# Substitutions in a nanobody against a putative quinol monooxygenase

A phenylalanine set between an asparagine and a lysine marked the edge of the binding site on the target, a putative quinol monooxygenase from an unclassified Pseudomonas. The site ran from this strand across to neighboring helices.

Target sequence: MSNAVHLLATLHAHPGHGPTLEAALRQLVPASRAEAGCLQYELHQDRDTPERFYMLEIWRSAAALEHHRQTEHFLRFGREHGHLLANFKLTYHTPLA

Starting nanobody: QVQLVESGGGSVQAGGSLRLSCAASGSIDSLYAIGWYRQAPGKQRELVAAIKPFNNTEYADFVKGRFTISRDNAKNTVYLQMNSLKPEDTAVYYCKAVRSDPDDPSKKYDYWGQGTQVTVSS

Co-folded model of the target and the binder:
Amino acid sequence: MSNAVHLLATLHAHPGHGPTLEAALRQLVPASRAEAGCLQYELHQDRDTPERFYMLEIWRSAAALEHHRQTEHFLRFGREHGHLLANFKLTYHTPLA
Amino acid sequence: QVQLVESGGGSVQAGGSLRLSCAASGSIDSLYAIGWYRQAPGKQRELVAAIKPFNNTEYADFVKGRFTISRDNAKNTVYLQMNSLKPEDTAVYYCKAVRSDPDDPSKKYDYWGQGTQVTVSS
């Protein structure tokens, strides 16, 4: 049985702030991927709604995910760019195939 | 729907400490915000502290480093550690959660707990 945590983060920028949020999220990707507990960290943009982004994440364990949330790169994103977010949702899911 | 239950209130002497807890009925890490407000008699309800996405914390100016908000995602619980309490901190403390609408970024939904009384005597 896998202990891996699969989640989808949905992030929506305030109107007109999509490019700024994208740039900030792009900076977050390599730092997050460098964490030992990170199995996947992929940034996607919605095809129809340019201000909406998705982060497809797989973490080795719940503890690895909690470690991620305490990293400087995660906390710095919140401080410097959290104001760009009009909407935020996490969806936990189970891989079926 | 998010149900919130506060606990940990009570009476304490000035200079003392209390730790408030707010247990949520569902996952707190997917909320847009979760935190604490307070209301003293005859005053408007005011923000004390909140956790926003990416662990971005916000504190009211009057907190001045005396209170710390934290959370335990496994227990779906948010805490307010209150140190160096003053009589002016006497109030009912409310937990508040904010959920985003996944389809409309302008819509947010507020959920409130019942409140817990904090009384600080001289």

All structures were computed, and every change in binding was a model's assessment of the interface rather than a measurement. Numbering is sequential along each chain, not by antibody convention. Each mutant was compared with the parent, the best design up to that point.

## 1. Ser30→Trp

The binder's Ser30, in CDR1, rested against target Leu90. For this binder, tryptophan was predicted to hinder binding. It reached target Thr10, Asn87 and Lys89, but the binder's neighboring Asp29 lost its salt bridge to target Arg69 and its contact with Leu90. The bulky ring probably displaced the loop.

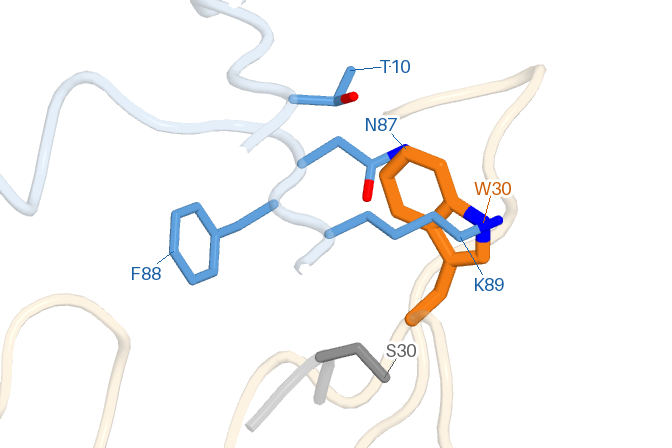
Ser30→Trp near target Thr10, Asn87, Phe88 and Lys89, with the old binder overlaid on the new pose, the old side chain gray, the new orange and target residues blue. The close-ups each come from a single predicted structure, whose polar contacts are dashed; some don't hold up in repeat predictions, and the text doesn't count them.

## 2. Asn56→Arg

Asn56 of CDR2 lay against target Gly78 and hydrogen-bonded to its backbone. The substitution was predicted to be affinity-enhancing. Arginine gave up that bond but extended to Gly82, suggesting that a long side chain could cover the helix surface these glycines left open. This mutant became the parent.

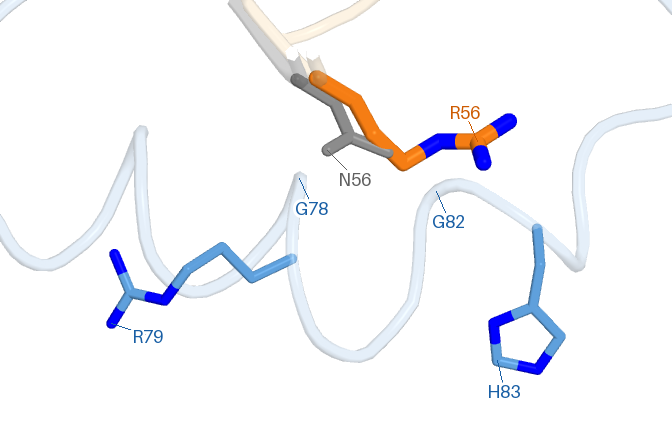
Asn56→Arg beside target Gly78, Arg79, Gly82 and His83.

## 3. Pro53→Leu + Lys108→Trp

Pro53 of CDR2 contacted target Leu85 and Phe88, while Lys108 of CDR3 hydrogen-bonded to the backbone of target Ala86. With both replaced, predicted binding got far worse. The model could not place the binder reliably, so contacts offered no explanation, and either substitution could have been responsible.

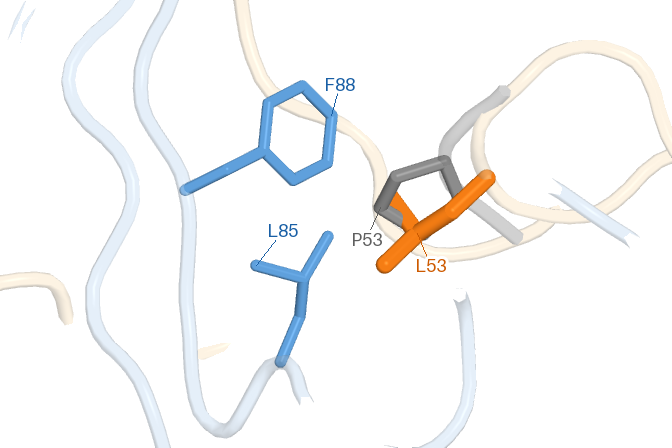
The Pro53→Leu site with target Leu85 and Phe88.

## 4. Ser27→Asp + Ser30→Val

In CDR1, Ser27 had no steady target contact, and Ser30 touched target Leu90. The pair was predicted to hinder binding. Asp27 found no steady partner, and Val30 met target Lys89. The binder's Asp29 gained a backbone bond to Leu90 but again lost its salt bridge. Crowding at position 30 was a plausible cause, although Asp27 could have contributed.

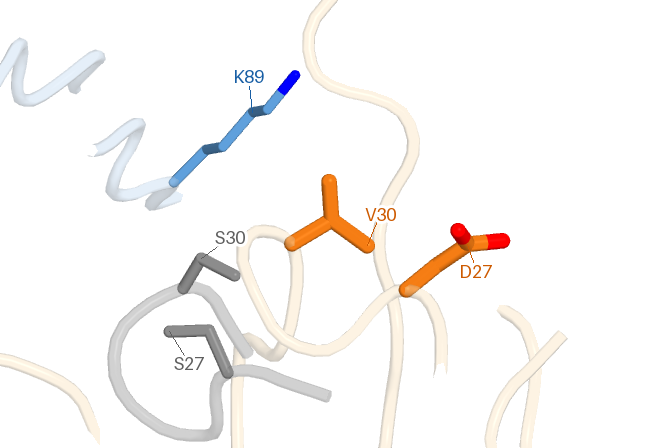
Ser30→Val + Ser27→Asp with target Lys89, the old binder overlaid on the new pose.

## 5. Pro53→Gln + Asn55→Asp

Pro53 sat against target Leu85 and Phe88. Asn55, also in CDR2, touched target Phe74 and Leu75 and bonded to the Arg69 backbone. The computed effect was strongly affinity-reducing. Gln53 retained only Phe88, Asp55 scarcely reached the target, and the binder's Tyr32 lost its bond to the Leu85 backbone. Greater polarity may have suited this oily patch poorly, and aspartate cannot donate a hydrogen bond as asparagine does.

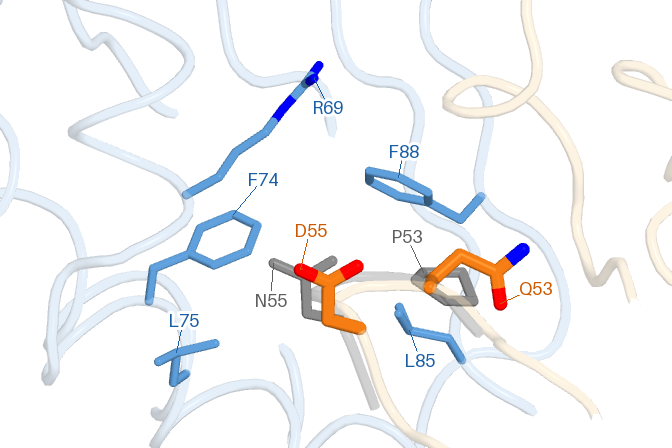
Pro53→Gln + Asn55→Asp with target Arg69, Phe74, Leu75, Leu85 and Phe88.

## 6. Phe54→Val + Ser100→His

Phe54 of CDR2 nestled among target Leu11, Leu28, Phe74, Phe77, Gly78, Leu85 and Phe88. Ser100 of CDR3 touched target Asn87 and bonded to the Phe88 backbone. Here, modelled binding got much worse, and no dependable pose emerged. Valine may have underfilled the hydrophobic pocket, or histidine may have crowded the strand.

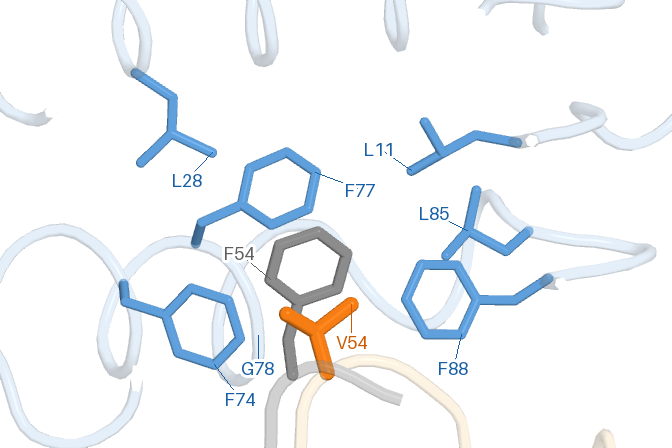
The Phe54→Val site among target Leu11, Leu28, Phe74, Phe77, Gly78, Leu85 and Phe88.

## 7. Pro105→Gly

Pro105 of CDR3 only grazed target His12, Ala86 and Asn87. Glycine was predicted to be binding-neutral. Its backbone bonded to Asn87, while the binder's Pro102 gained contacts with target Thr10 and Arg52. Added flexibility may have offset these gains, and the parent was retained.

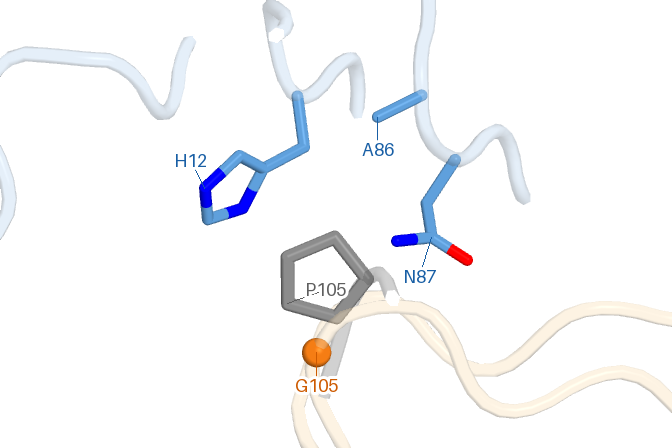
Pro105→Gly near target His12, Ala86 and Asn87.

## 8. Asp29→Ser + Arg56→Phe

Asp29 formed a salt bridge with target Arg69, hydrogen-bonded to Tyr92 and touched Leu90. Arg56 lay over target Gly78 and Gly82. The prediction classed this mutant as strongly affinity-reducing. Ser29 hardly reached the former partners, and Phe56 kept only Gly78. Losing the charge pair probably mattered, but its cost could not be separated from that of losing Arg56.

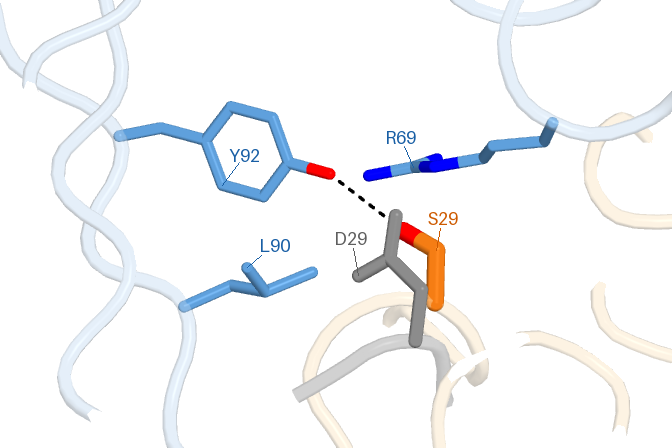
Asp29→Ser with target Arg69, Leu90 and Tyr92.

## 9. Ser100→Gly + Asp104→Gln

In CDR3, Ser100 contacted target Asn87 and the Phe88 backbone, whereas Asp104 merely brushed Asn87. Predicted binding to the target got better. Gly100 itself made little contact, but the backbones of the binder's Gln104, Pro105 and Lys107 now all bonded to Asn87, and Ser30 gained a backbone bond to target Leu90. The loop apparently settled more favorably around Asn87, through either substitution or both. This mutant became the parent.

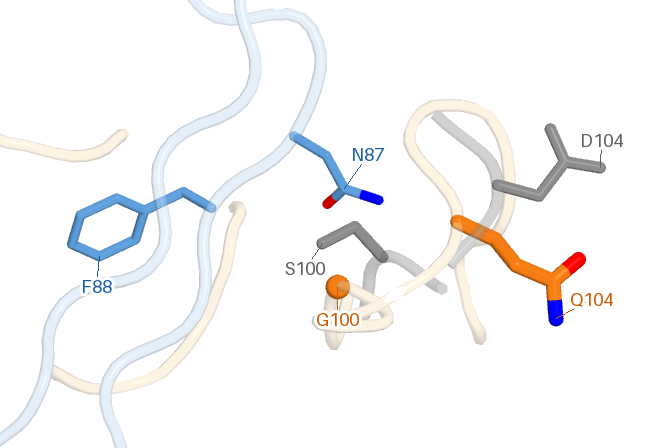
Ser100→Gly + Asp104→Gln beside target Asn87 and Phe88.

## 10. Pro102→Gly + Pro105→Asp

Pro102 touched target Lys89 and made a backbone bond to His12; Pro105 touched His12 and made one to Asn87. The pair proved binding-neutral in the model. Gly102 made only faint contacts, and Asp105 stayed against His12 without the Asn87 bond. Neither proline seemed essential, but the parent stood.

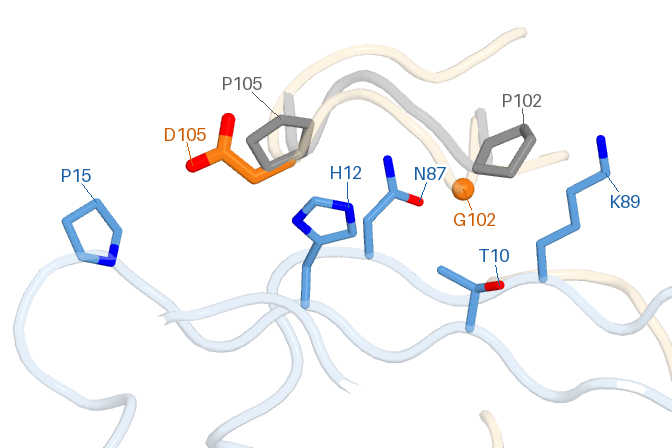
Pro102→Gly + Pro105→Asp with target Thr10, His12, Pro15, Asn87 and Lys89.

## 11. Ser27→Asn

Ser27 lay just within reach of target Tyr92. Asparagine was predicted to be affinity-neutral. It rested more fully against Tyr92, but this peripheral contact apparently added little, and the substitution was set aside.

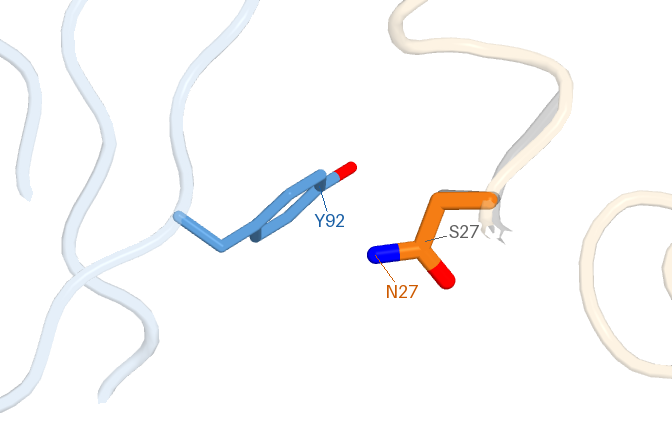
Ser27→Asn next to target Tyr92.

## 12. Ser30→Gly + Pro105→Ile

Ser30 touched target Leu90 and shared a backbone bond with it, while Pro105 contacted target His12 and Asn87. Computed binding stayed about where it was. Gly30 loosened from the strand, whereas Ile105 kept the proline's contacts and added Pro15 and Ala86. Loss and gain may have cancelled, or both may have been minor. The parent was kept.

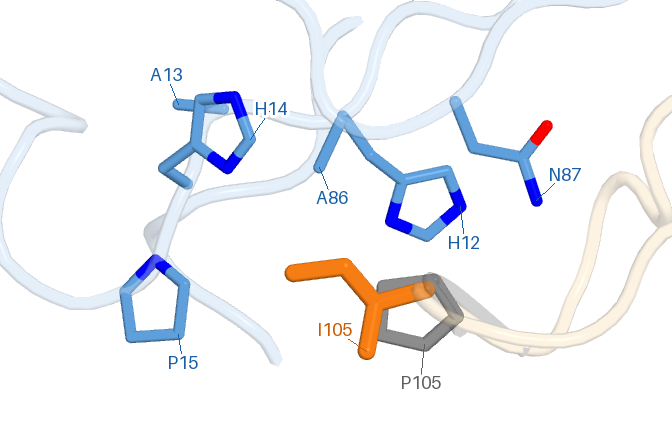
Pro105→Ile with target His12, Ala13, His14, Pro15, Ala86 and Asn87.

## 13. Asp29→Glu + Pro102→Trp

Asp29 engaged target Arg69, Leu90 and Tyr92, close to the like-charged Glu66, and Pro102 met target His12 and Lys89. These substitutions were predicted to be binding-neutral. Glu29 preserved the salt bridge and the Tyr92 bond, suggesting that either acid could serve. Trp102 spread over target Thr10, His12, Arg52, Asn87, Phe88 and Lys89, while the binder's framework Asn73 lost its bond to Glu66. Broader contact brought no net gain, and neither change was adopted.

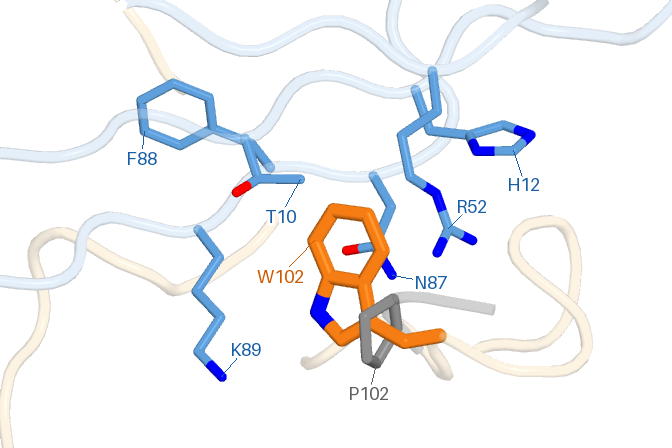
Pro102→Trp with target Thr10, His12, Arg52, Asn87, Phe88 and Lys89, the old binder overlaid on the new pose.

## 14. Phe54→Ile + Asp103→Gln

Phe54 occupied the hydrophobic pocket, reaching target Leu11 and Leu28, and Asp103 of CDR3 formed a salt bridge with target Arg52. The modelled effect was sharply affinity-reducing. Ile54 touched other pocket residues but missed both those leucines, and the binder's Asn55 lost its hold on target Arg69 and Leu75. Gln103 made only a backbone bond to Arg52. An underfilled pocket would fit the valine result too, although the lost charge pair could also have contributed.

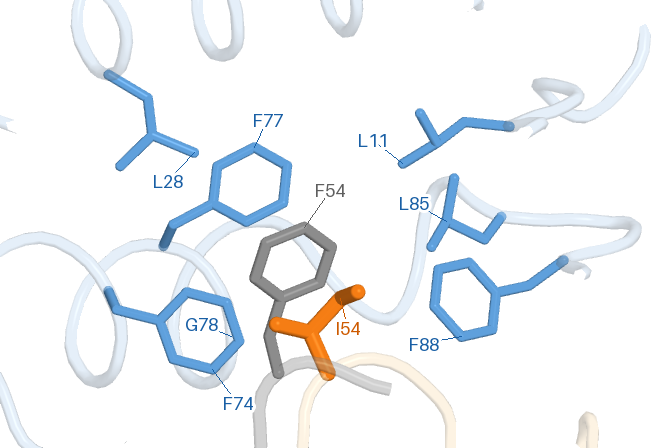
Phe54→Ile among target Leu11, Leu28, Phe74, Phe77, Gly78, Leu85 and Phe88.

## 15. Arg99→Tyr

Arg99 of CDR3 lay against target Lys89, placing positive charges close together. With tyrosine, predicted binding stayed much the same. The repulsion disappeared, but so did most of the contact, perhaps an even trade. Arg99 remained in the parent.

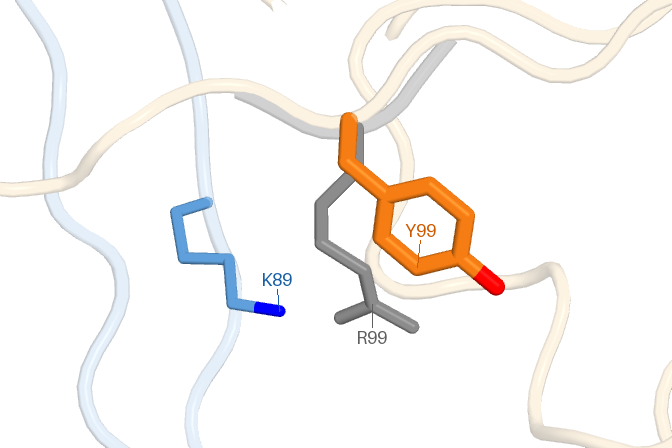
Arg99→Tyr near target Lys89.

## 16. Ser27→Asn + Pro102→Arg

Ser27 grazed target Tyr92, and Pro102 touched target Lys89 and bonded through its backbone to His12. The pair was predicted to help binding. Asn27 made little contact, while Arg102 lay against target Thr10 and kept the His12 bond, now joined by another from the binder's Asp101 backbone. Because Asn27 alone had been neutral on this parent, Arg102 was the likelier source, perhaps by reseating the loop. Both were carried into the new parent.

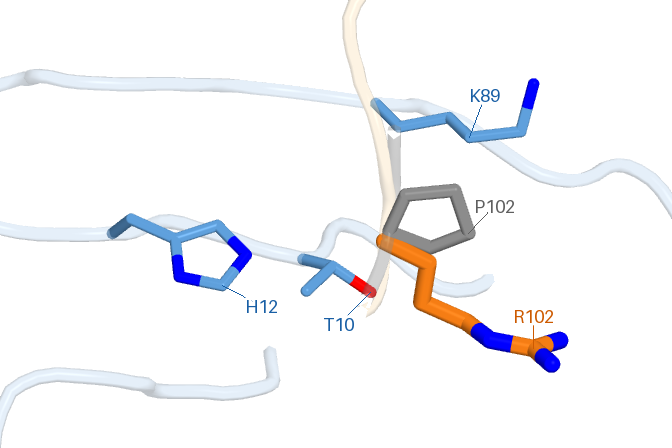
Pro102→Arg with target Thr10, His12 and Lys89.

## 17. Gly100→Arg

Gly100 made only glancing contact with target Asn87, Phe88 and Lys89. The prediction marked arginine as strongly affinity-reducing. It bonded to the target's Ala86 backbone, but the binder's Asp29, Ser30 and Pro53 lost packing against target Arg69, Leu90 and Leu85, respectively. A large side chain here probably levered the other loops out of place, so glycine was retained.

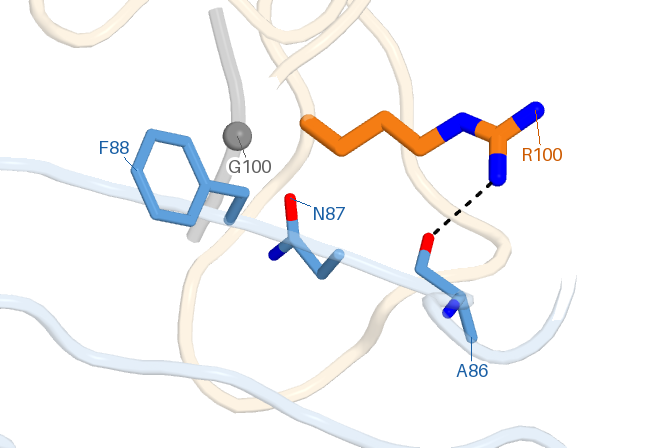
Gly100→Arg beside target Ala86, Asn87 and Phe88.

## The final design

Mutant 16 was the best overall, carrying Ser27→Asn + Asn56→Arg + Ser100→Gly + Pro102→Arg + Asp104→Gln. Its interface was modelled with confidence, and it was predicted to bind far better than the starting nanobody.

Final sequence: QVQLVESGGGSVQAGGSLRLSCAASGNIDSLYAIGWYRQAPGKQRELVAAIKPFNRTEYADFVKGRFTISRDNAKNTVYLQMNSLKPEDTAVYYCKAVRGDRDQPSKKYDYWGQGTQVTVSS

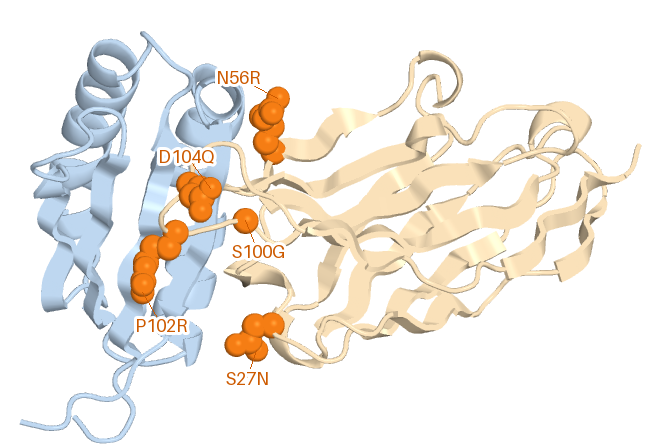
The final complex, with the target pale blue, the binder pale orange and side chains differing from the start as orange spheres.

## What the target asked of a binder

The predictions favored a large aromatic side chain at binder position 54, reaching target Leu11 and Leu28, with Pro53 and Asn55 beside it. They also favored an acid at 29, facing target Arg69 and Tyr92, and arginine at 56, along the helix bearing Gly78 and Gly82. The support for positions 29 and 53 to 55 came from paired substitutions and was therefore less direct.

In CDR3, they favored glycine at 100 together with glutamine at 104, arginine at 102, and a backbone able to hydrogen-bond to target Asn87 and His12. Binder positions 99 and 105 tolerated the replacements tried.

The clearest thing to avoid was bulk at binder positions 30 and 100, where new local contacts came at the expense of established ones. The predictions also argued, less directly, against shrinking the side chain at 54, removing the charge at 29 or placing an acid at 55.